Researcher: The target is the dihydrolipoamide acyltransferase (E2) component of a Novosphingobium pyruvate/2-oxoglutarate dehydrogenase complex, possibly just one domain of it: MAVEILLPQTTPTAQRDRVTRWFAHDGDTVREGEPLFALESGNNTIAAPASGVLKINASSDASYEVGTVLGYID

The starting binder is a nanobody: QVQLQESGGGLVQAGSSLRLACAATGSTSHIFIMGWYRQAPGKQRGMVAIILIGGITDYADSVKGRFTISRDNAKNTVYLQMNSLKPEDTATYYCHALRWRFRGRRASVEVYWGQGTQVTVSS

Modelled complex:
């Protein structure tokens, strides 16, 4: 069952954030809890929510609305 | 909802040690990072140490070798052992947690902060 990865809201009023980088590549196998991507706001590192094969929809160094599907883990 | 409660702050002399604790209560499933940030007067809040659920840790350069973060998974509690304290470590220390929230197949992140505990290091 694929897990959708949504761009998180890091402050109560945030509407957008920038994905500064991904720590894995499209098609990589990732494990739950390992670093997955970084956000500009607060220099937050976001861990993988599940183990599986990563599909990246959102390029690095780009800004998106909170709730945008950044990718999947299947 | 997650509540974070810090403890262990205080006033100590340079060279001393302190141990901070942060207990997470409430909806604590799927917390994937806990850690500590600090803010001194006139400075921005900055990362001190974080620990991921898999055990990976990261530290600010200024504290490497002196501070150690650890986690008691059974108690949902993170600790910061602070050795060889310096006056420049003086700050309010905030517990920090990130939690996955699942609504069906959708995973989003919730961000939590504690109220802060004061650490003051006198020379």

Where do they meet?

Modeller: The site takes in the target's N-terminal stretch from Met1 to Thr10, a loop from Glu32 to Pro35, and a strand with flanking loops from Gly42 to Pro49. Numbering is sequential along each chain and follows no antibody scheme. The structures and every change in binding are computed, with nothing measured. Each variant is compared with the parent, the best design so far.

Researcher: In the binder's CDR1, Phe32 rests against the target's Ile46 and Ala47. What does F32L do?

Modeller: The variant is expected to be a weaker binder. Its pose is too uncertain to describe new contacts, though leucine may cover this nonpolar patch less well than a flat ring.

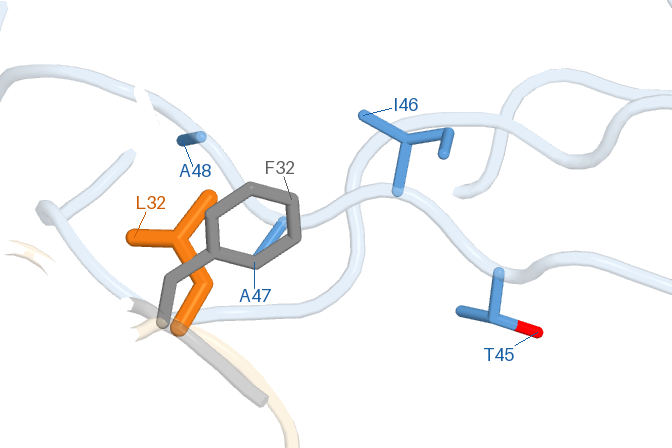
F32L near the target's Thr45 to Ala48, with the old side chain gray, the new one orange and target residues blue. In every panel, a dashed line is a polar contact in that particular model; some don't hold up in repeat predictions, and the text doesn't count them.

Researcher: Ile56, in the binder's CDR2, lies against the target's Pro35. What about I56L?

Modeller: Predicted binding is about the same, so the parent stays. Leucine also meets the proline, suggesting that either shape of greasy side chain serves.

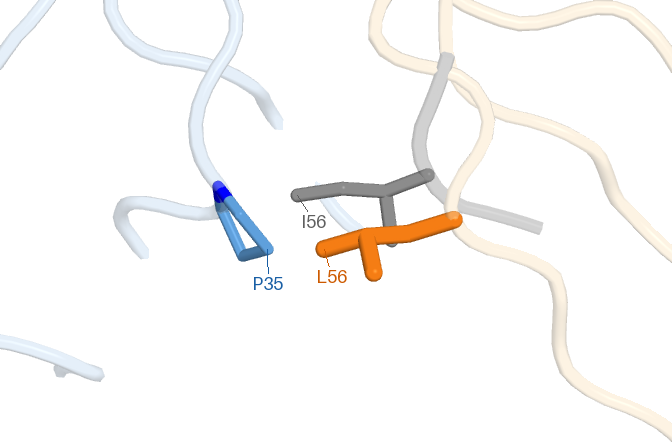
I56L beside the target's Pro35.

Researcher: The binder's Ser108, in CDR3, only grazes the target's Leu6. How does S108T fare?

Modeller: It is a better predicted binder and becomes the parent. Threonine touches that leucine just as lightly, so contacts don't explain the gain. Its branched side chain might favor an extended backbone in this part of CDR3.

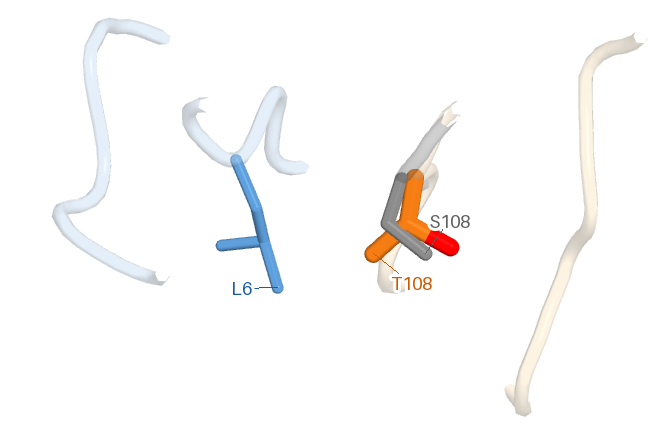
S108T beside the target's Leu6.

Researcher: Next door, the binder's Ala107 makes backbone hydrogen bonds with the target's Glu4 and Leu6 and touches its Pro49. What happens with A107T?

Modeller: Predicted binding is weaker. Threonine keeps those interactions, reaches the target's Val3 and adds a hydrogen bond to the backbone of its Glu4. The extra contacts don't account for a loss, but a larger, partly polar side chain may fit this spot less comfortably.

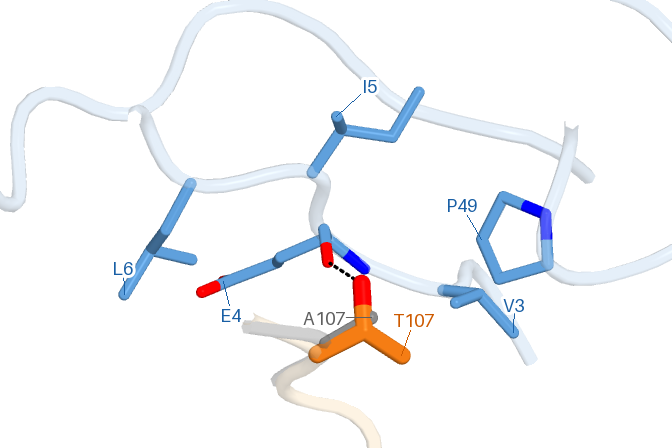
A107T with the target's Val3 to Leu6 and Pro49.

Researcher: Phe102 in the binder's CDR3 also leans on the target's Pro49. And F102L?

Modeller: That gives a poorer predicted binder. Leucine makes no lasting contact with the target. Aromatic rings stack well against proline, and the shorter side chain probably cannot reach as far.

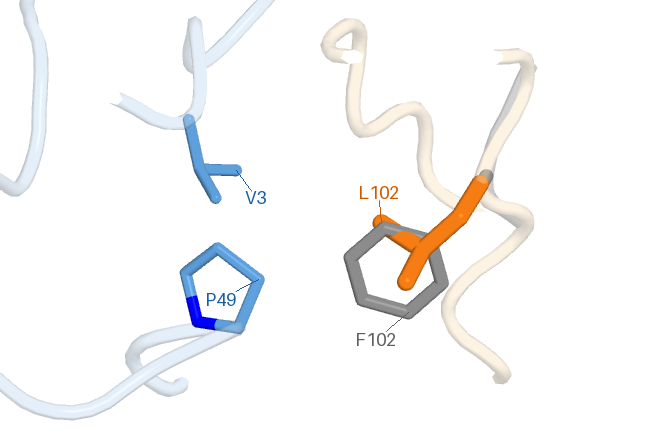
F102L near the target's Val3 and Pro49.

Researcher: Back to the binder's Phe32, on the target's Ile46 and Ala47. What comes of F32Y?

Modeller: It is expected to be a weaker binder. Tyrosine instead touches and hydrogen-bonds to the target's Glu32. The binder's Ile33 and Leu52 pick up the target's Ala47 and Glu34, respectively, while its Ile56 loses Pro35 and its Leu98 loses Asn44. The hydroxyl seems to draw the ring off the nonpolar patch and shift the interface.

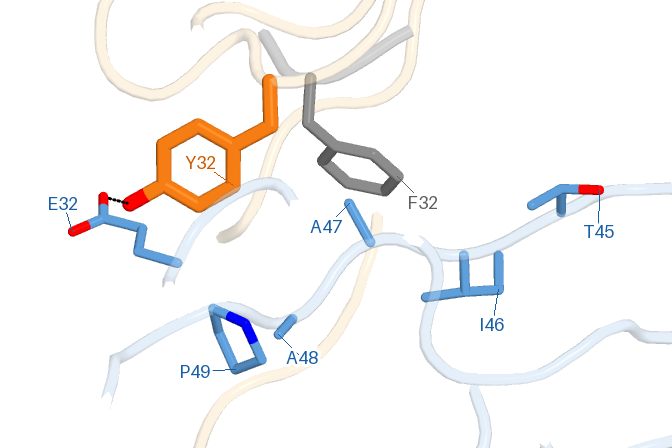
F32Y with the target's Glu32 and Thr45 to Pro49.

Researcher: The binder's Arg106, in CDR3, lies along the target's Glu4 and Leu6, forming a salt bridge with the glutamate. What does R106N do?

Modeller: Predicted binding is weaker. Asparagine retains only the contact with the target's Leu6. Being short and neutral, it cannot supply the salt bridge, which is the likely cost.

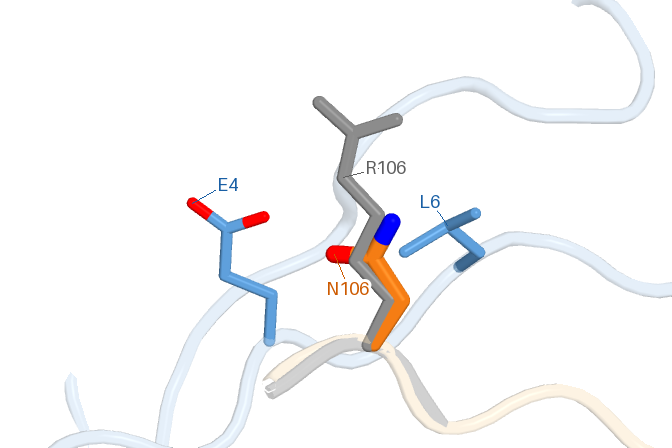
R106N beside the target's Glu4 and Leu6.

Researcher: What if F32N replaces the binder's ring against the target's Ile46 and Ala47?

Modeller: The variant is a far poorer predicted binder, and no pose can be trusted. A small polar amide is presumably a bad match for that nonpolar surface.

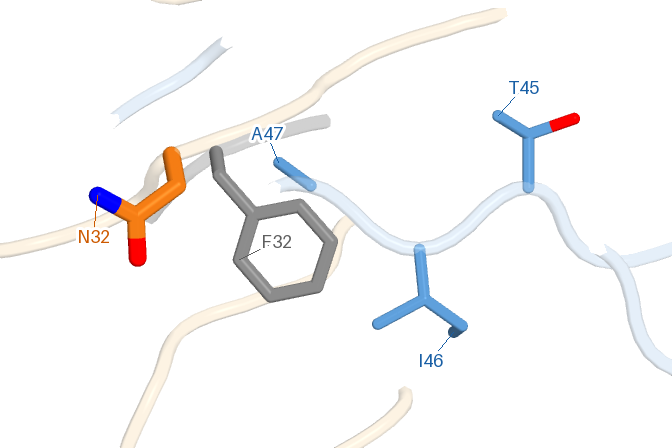
F32N near the target's Thr45, Ile46 and Ala47.

Researcher: Arg105 in the binder's CDR3 touches the target's Met1 and pairs backbone to backbone with its Glu4. How about R105Y?

Modeller: This one is expected to be a weaker binder. Tyrosine preserves both interactions, so the contacts leave the loss unexplained. Something particular to arginine's side chain may matter.

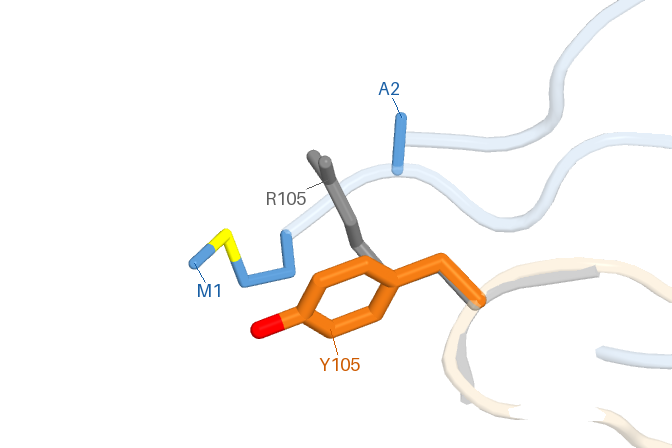
R105Y beside the target's Met1 and Ala2.

Researcher: The binder's Trp100, also in CDR3, spreads across the target's Ile46 to Pro49 and hydrogen-bonds to the backbone of its Ala47. What follows from W100F?

Modeller: Predicted binding is weaker. Phenylalanine still covers the target's Ala47 to Pro49, but its Ile46 contact and the hydrogen bond disappear. The binder's Ala107 also loses its backbone bond to the target's Leu6. Tryptophan's larger ring and its NH donor probably both help seat the loop.

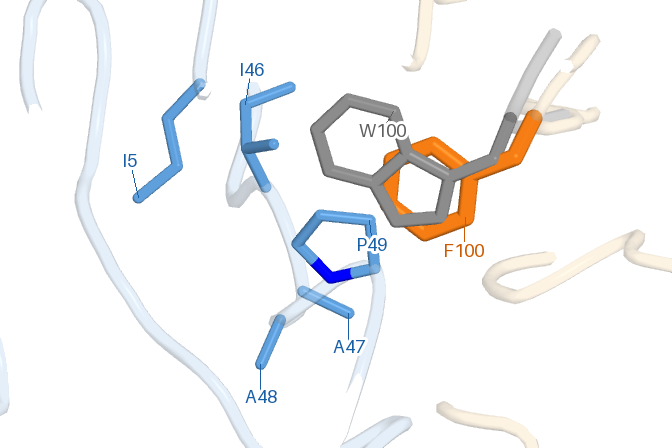
W100F with the target's Ile5 and Ile46 to Pro49.

Researcher: R105K keeps the positive charge where the binder's arginine meets the target's Met1 and Glu4. How does it compare?

Modeller: It is a poorer predicted binder, although lysine holds the same contacts. Charge alone appears insufficient. Both lysine and tyrosine lack arginine's guanidinium group, which can donate several hydrogen bonds, but that explanation is only an inference.

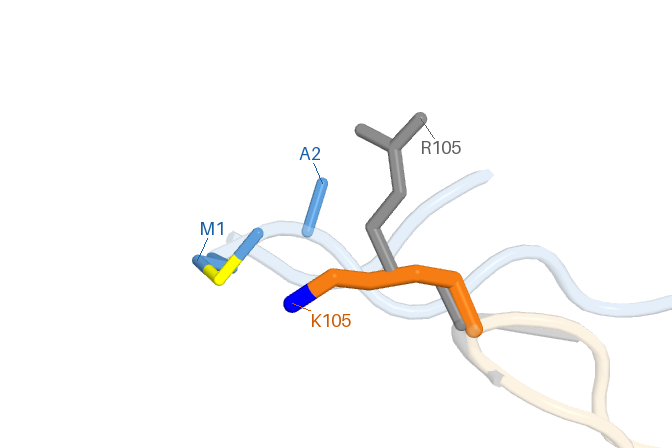
R105K beside the target's Met1 and Ala2.

Researcher: Gly54 in the binder's CDR2 has no consistent contact with the target. What does G54L change?

Modeller: Predicted binding is stronger, and this variant becomes the parent, carrying S108T with it. Leucine settles against the target's Gly33 and Glu34. It likely covers loop surface that glycine, having no side chain, leaves open.

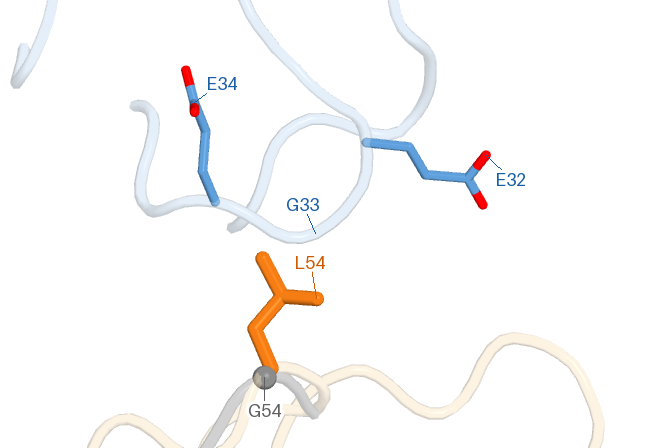
G54L beside the target's Glu32, Gly33 and Glu34.

Researcher: The binder's Leu98, in CDR3, sits against the target's Asn44. What about L98V?

Modeller: The variant is expected to be a much weaker binder. Valine no longer keeps in touch with the target. It is probably too short, and its branching near the backbone may also disturb the base of CDR3.

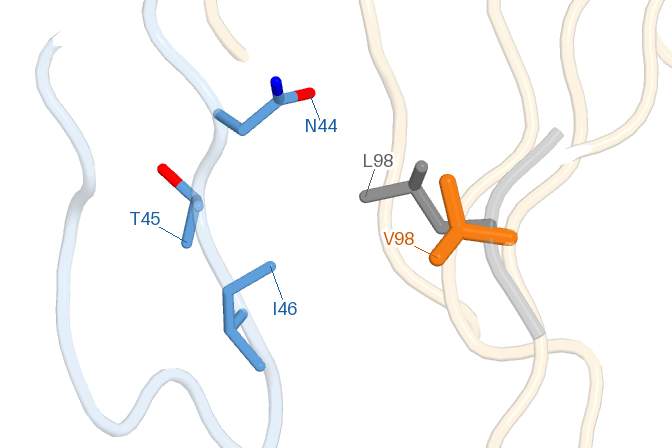
L98V near the target's Asn44, Thr45 and Ile46.

Researcher: Ile33 in the binder's CDR1 presses against the target's Thr45. And I33V?

Modeller: That is a better predicted binder, so the mutation joins the parent. Valine only brushes the threonine, while the binder's framework residue Tyr37 gains contact with the target's Gly42. Removing a little bulk may let that face of the nanobody settle closer.

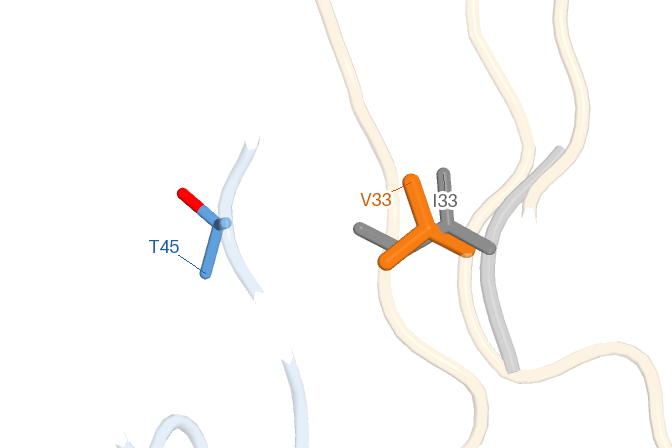
I33V beside the target's Thr45.

Researcher: The binder's Arg101, in CDR3, makes no persistent contact with the target. What happens with R101I?

Modeller: Predicted binding is essentially unchanged, and the parent keeps arginine. Isoleucine doesn't engage the target either, which probably explains why so different a side chain is tolerated.

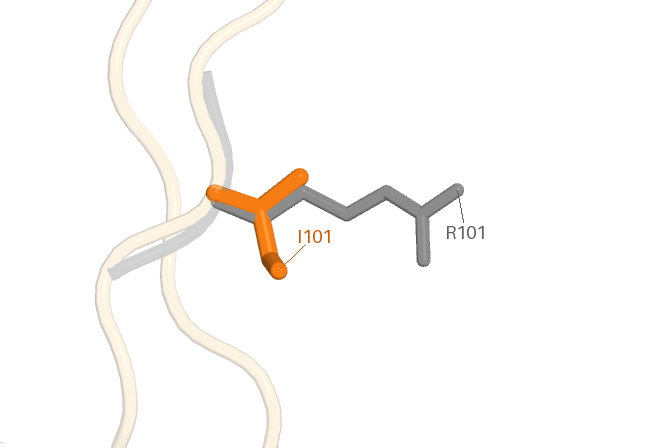
R101I, with no target residue close enough to be drawn.

Researcher: The parent has since acquired G54L+I33V, and its Phe32 still lies on the target's Ile46 and Ala47. What does F32N do in this setting?

Modeller: Predicted binding is again far weaker. Asparagine just skims the target's Ala47. The binder's Leu52 gains the target's Gly33 and Glu34, and its Leu98 gains Ile46. However, the binder's Tyr37 loses its contact and backbone hydrogen bond with the target's Gly42, and its Ile53 loses Gly33. Taken with leucine and tyrosine, this suggests that a large, wholly nonpolar ring here helps position the rest of the interface.

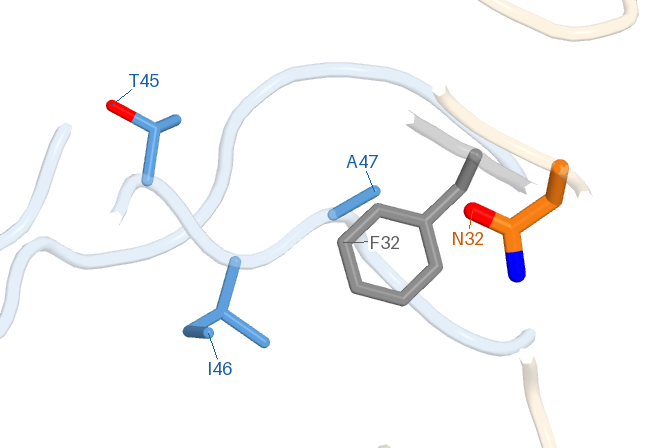
F32N with the target's Thr45, Ile46 and Ala47.

Researcher: Which design is best overall?

Modeller: The one with I33V+G54L+S108T. It is expected to be a much stronger binder than the starting nanobody, with moderate confidence in the modelled interface. Its sequence is: QVQLQESGGGLVQAGSSLRLACAATGSTSHIFVMGWYRQAPGKQRGMVAIILILGITDYADSVKGRFTISRDNAKNTVYLQMNSLKPEDTATYYCHALRWRFRGRRATVEVYWGQGTQVTVSS

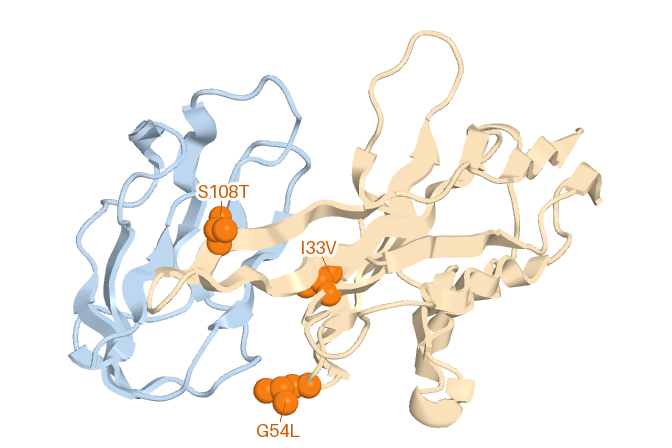
The whole final complex, with the target pale blue, the binder pale orange and the side chains that differ from the start as orange spheres.

Researcher: So what does this target want from a binder?

Modeller: The predictions favor aromatic cover for the target's Ile46 to Pro49. That means the binder's Phe32 on Ile46 and Ala47, its Phe102 on Pro49, and its Trp100 spanning Ala47 to Pro49 with a hydrogen bond to the target's backbone.

They also favor a CDR3 that pairs with the target's N-terminal strand. The binder's Ala107 stays small, Thr108 is preferred to serine, and Arg106 forms a salt bridge with the target's Glu4. The binder's Arg105 is preferred to lysine or tyrosine, and in the final model it hydrogen-bonds to the backbone of the target's Met1 and Ala2.

Elsewhere, aliphatic side chains of the right size are favored: the binder's Leu98 reaching the target's Asn44, Leu54 against the target's Gly33 and Glu34, and the compact Val33 by the target's Thr45. Binder position 56 accepts isoleucine or leucine, and position 101 arginine or isoleucine.

Above all, the predictions argue against a small polar residue at binder position 32 or a shorter side chain at 98. They also disfavor shrinking the aromatics, adding a hydroxyl to the binder's Phe32, enlarging its Ala107 or giving up the salt bridge.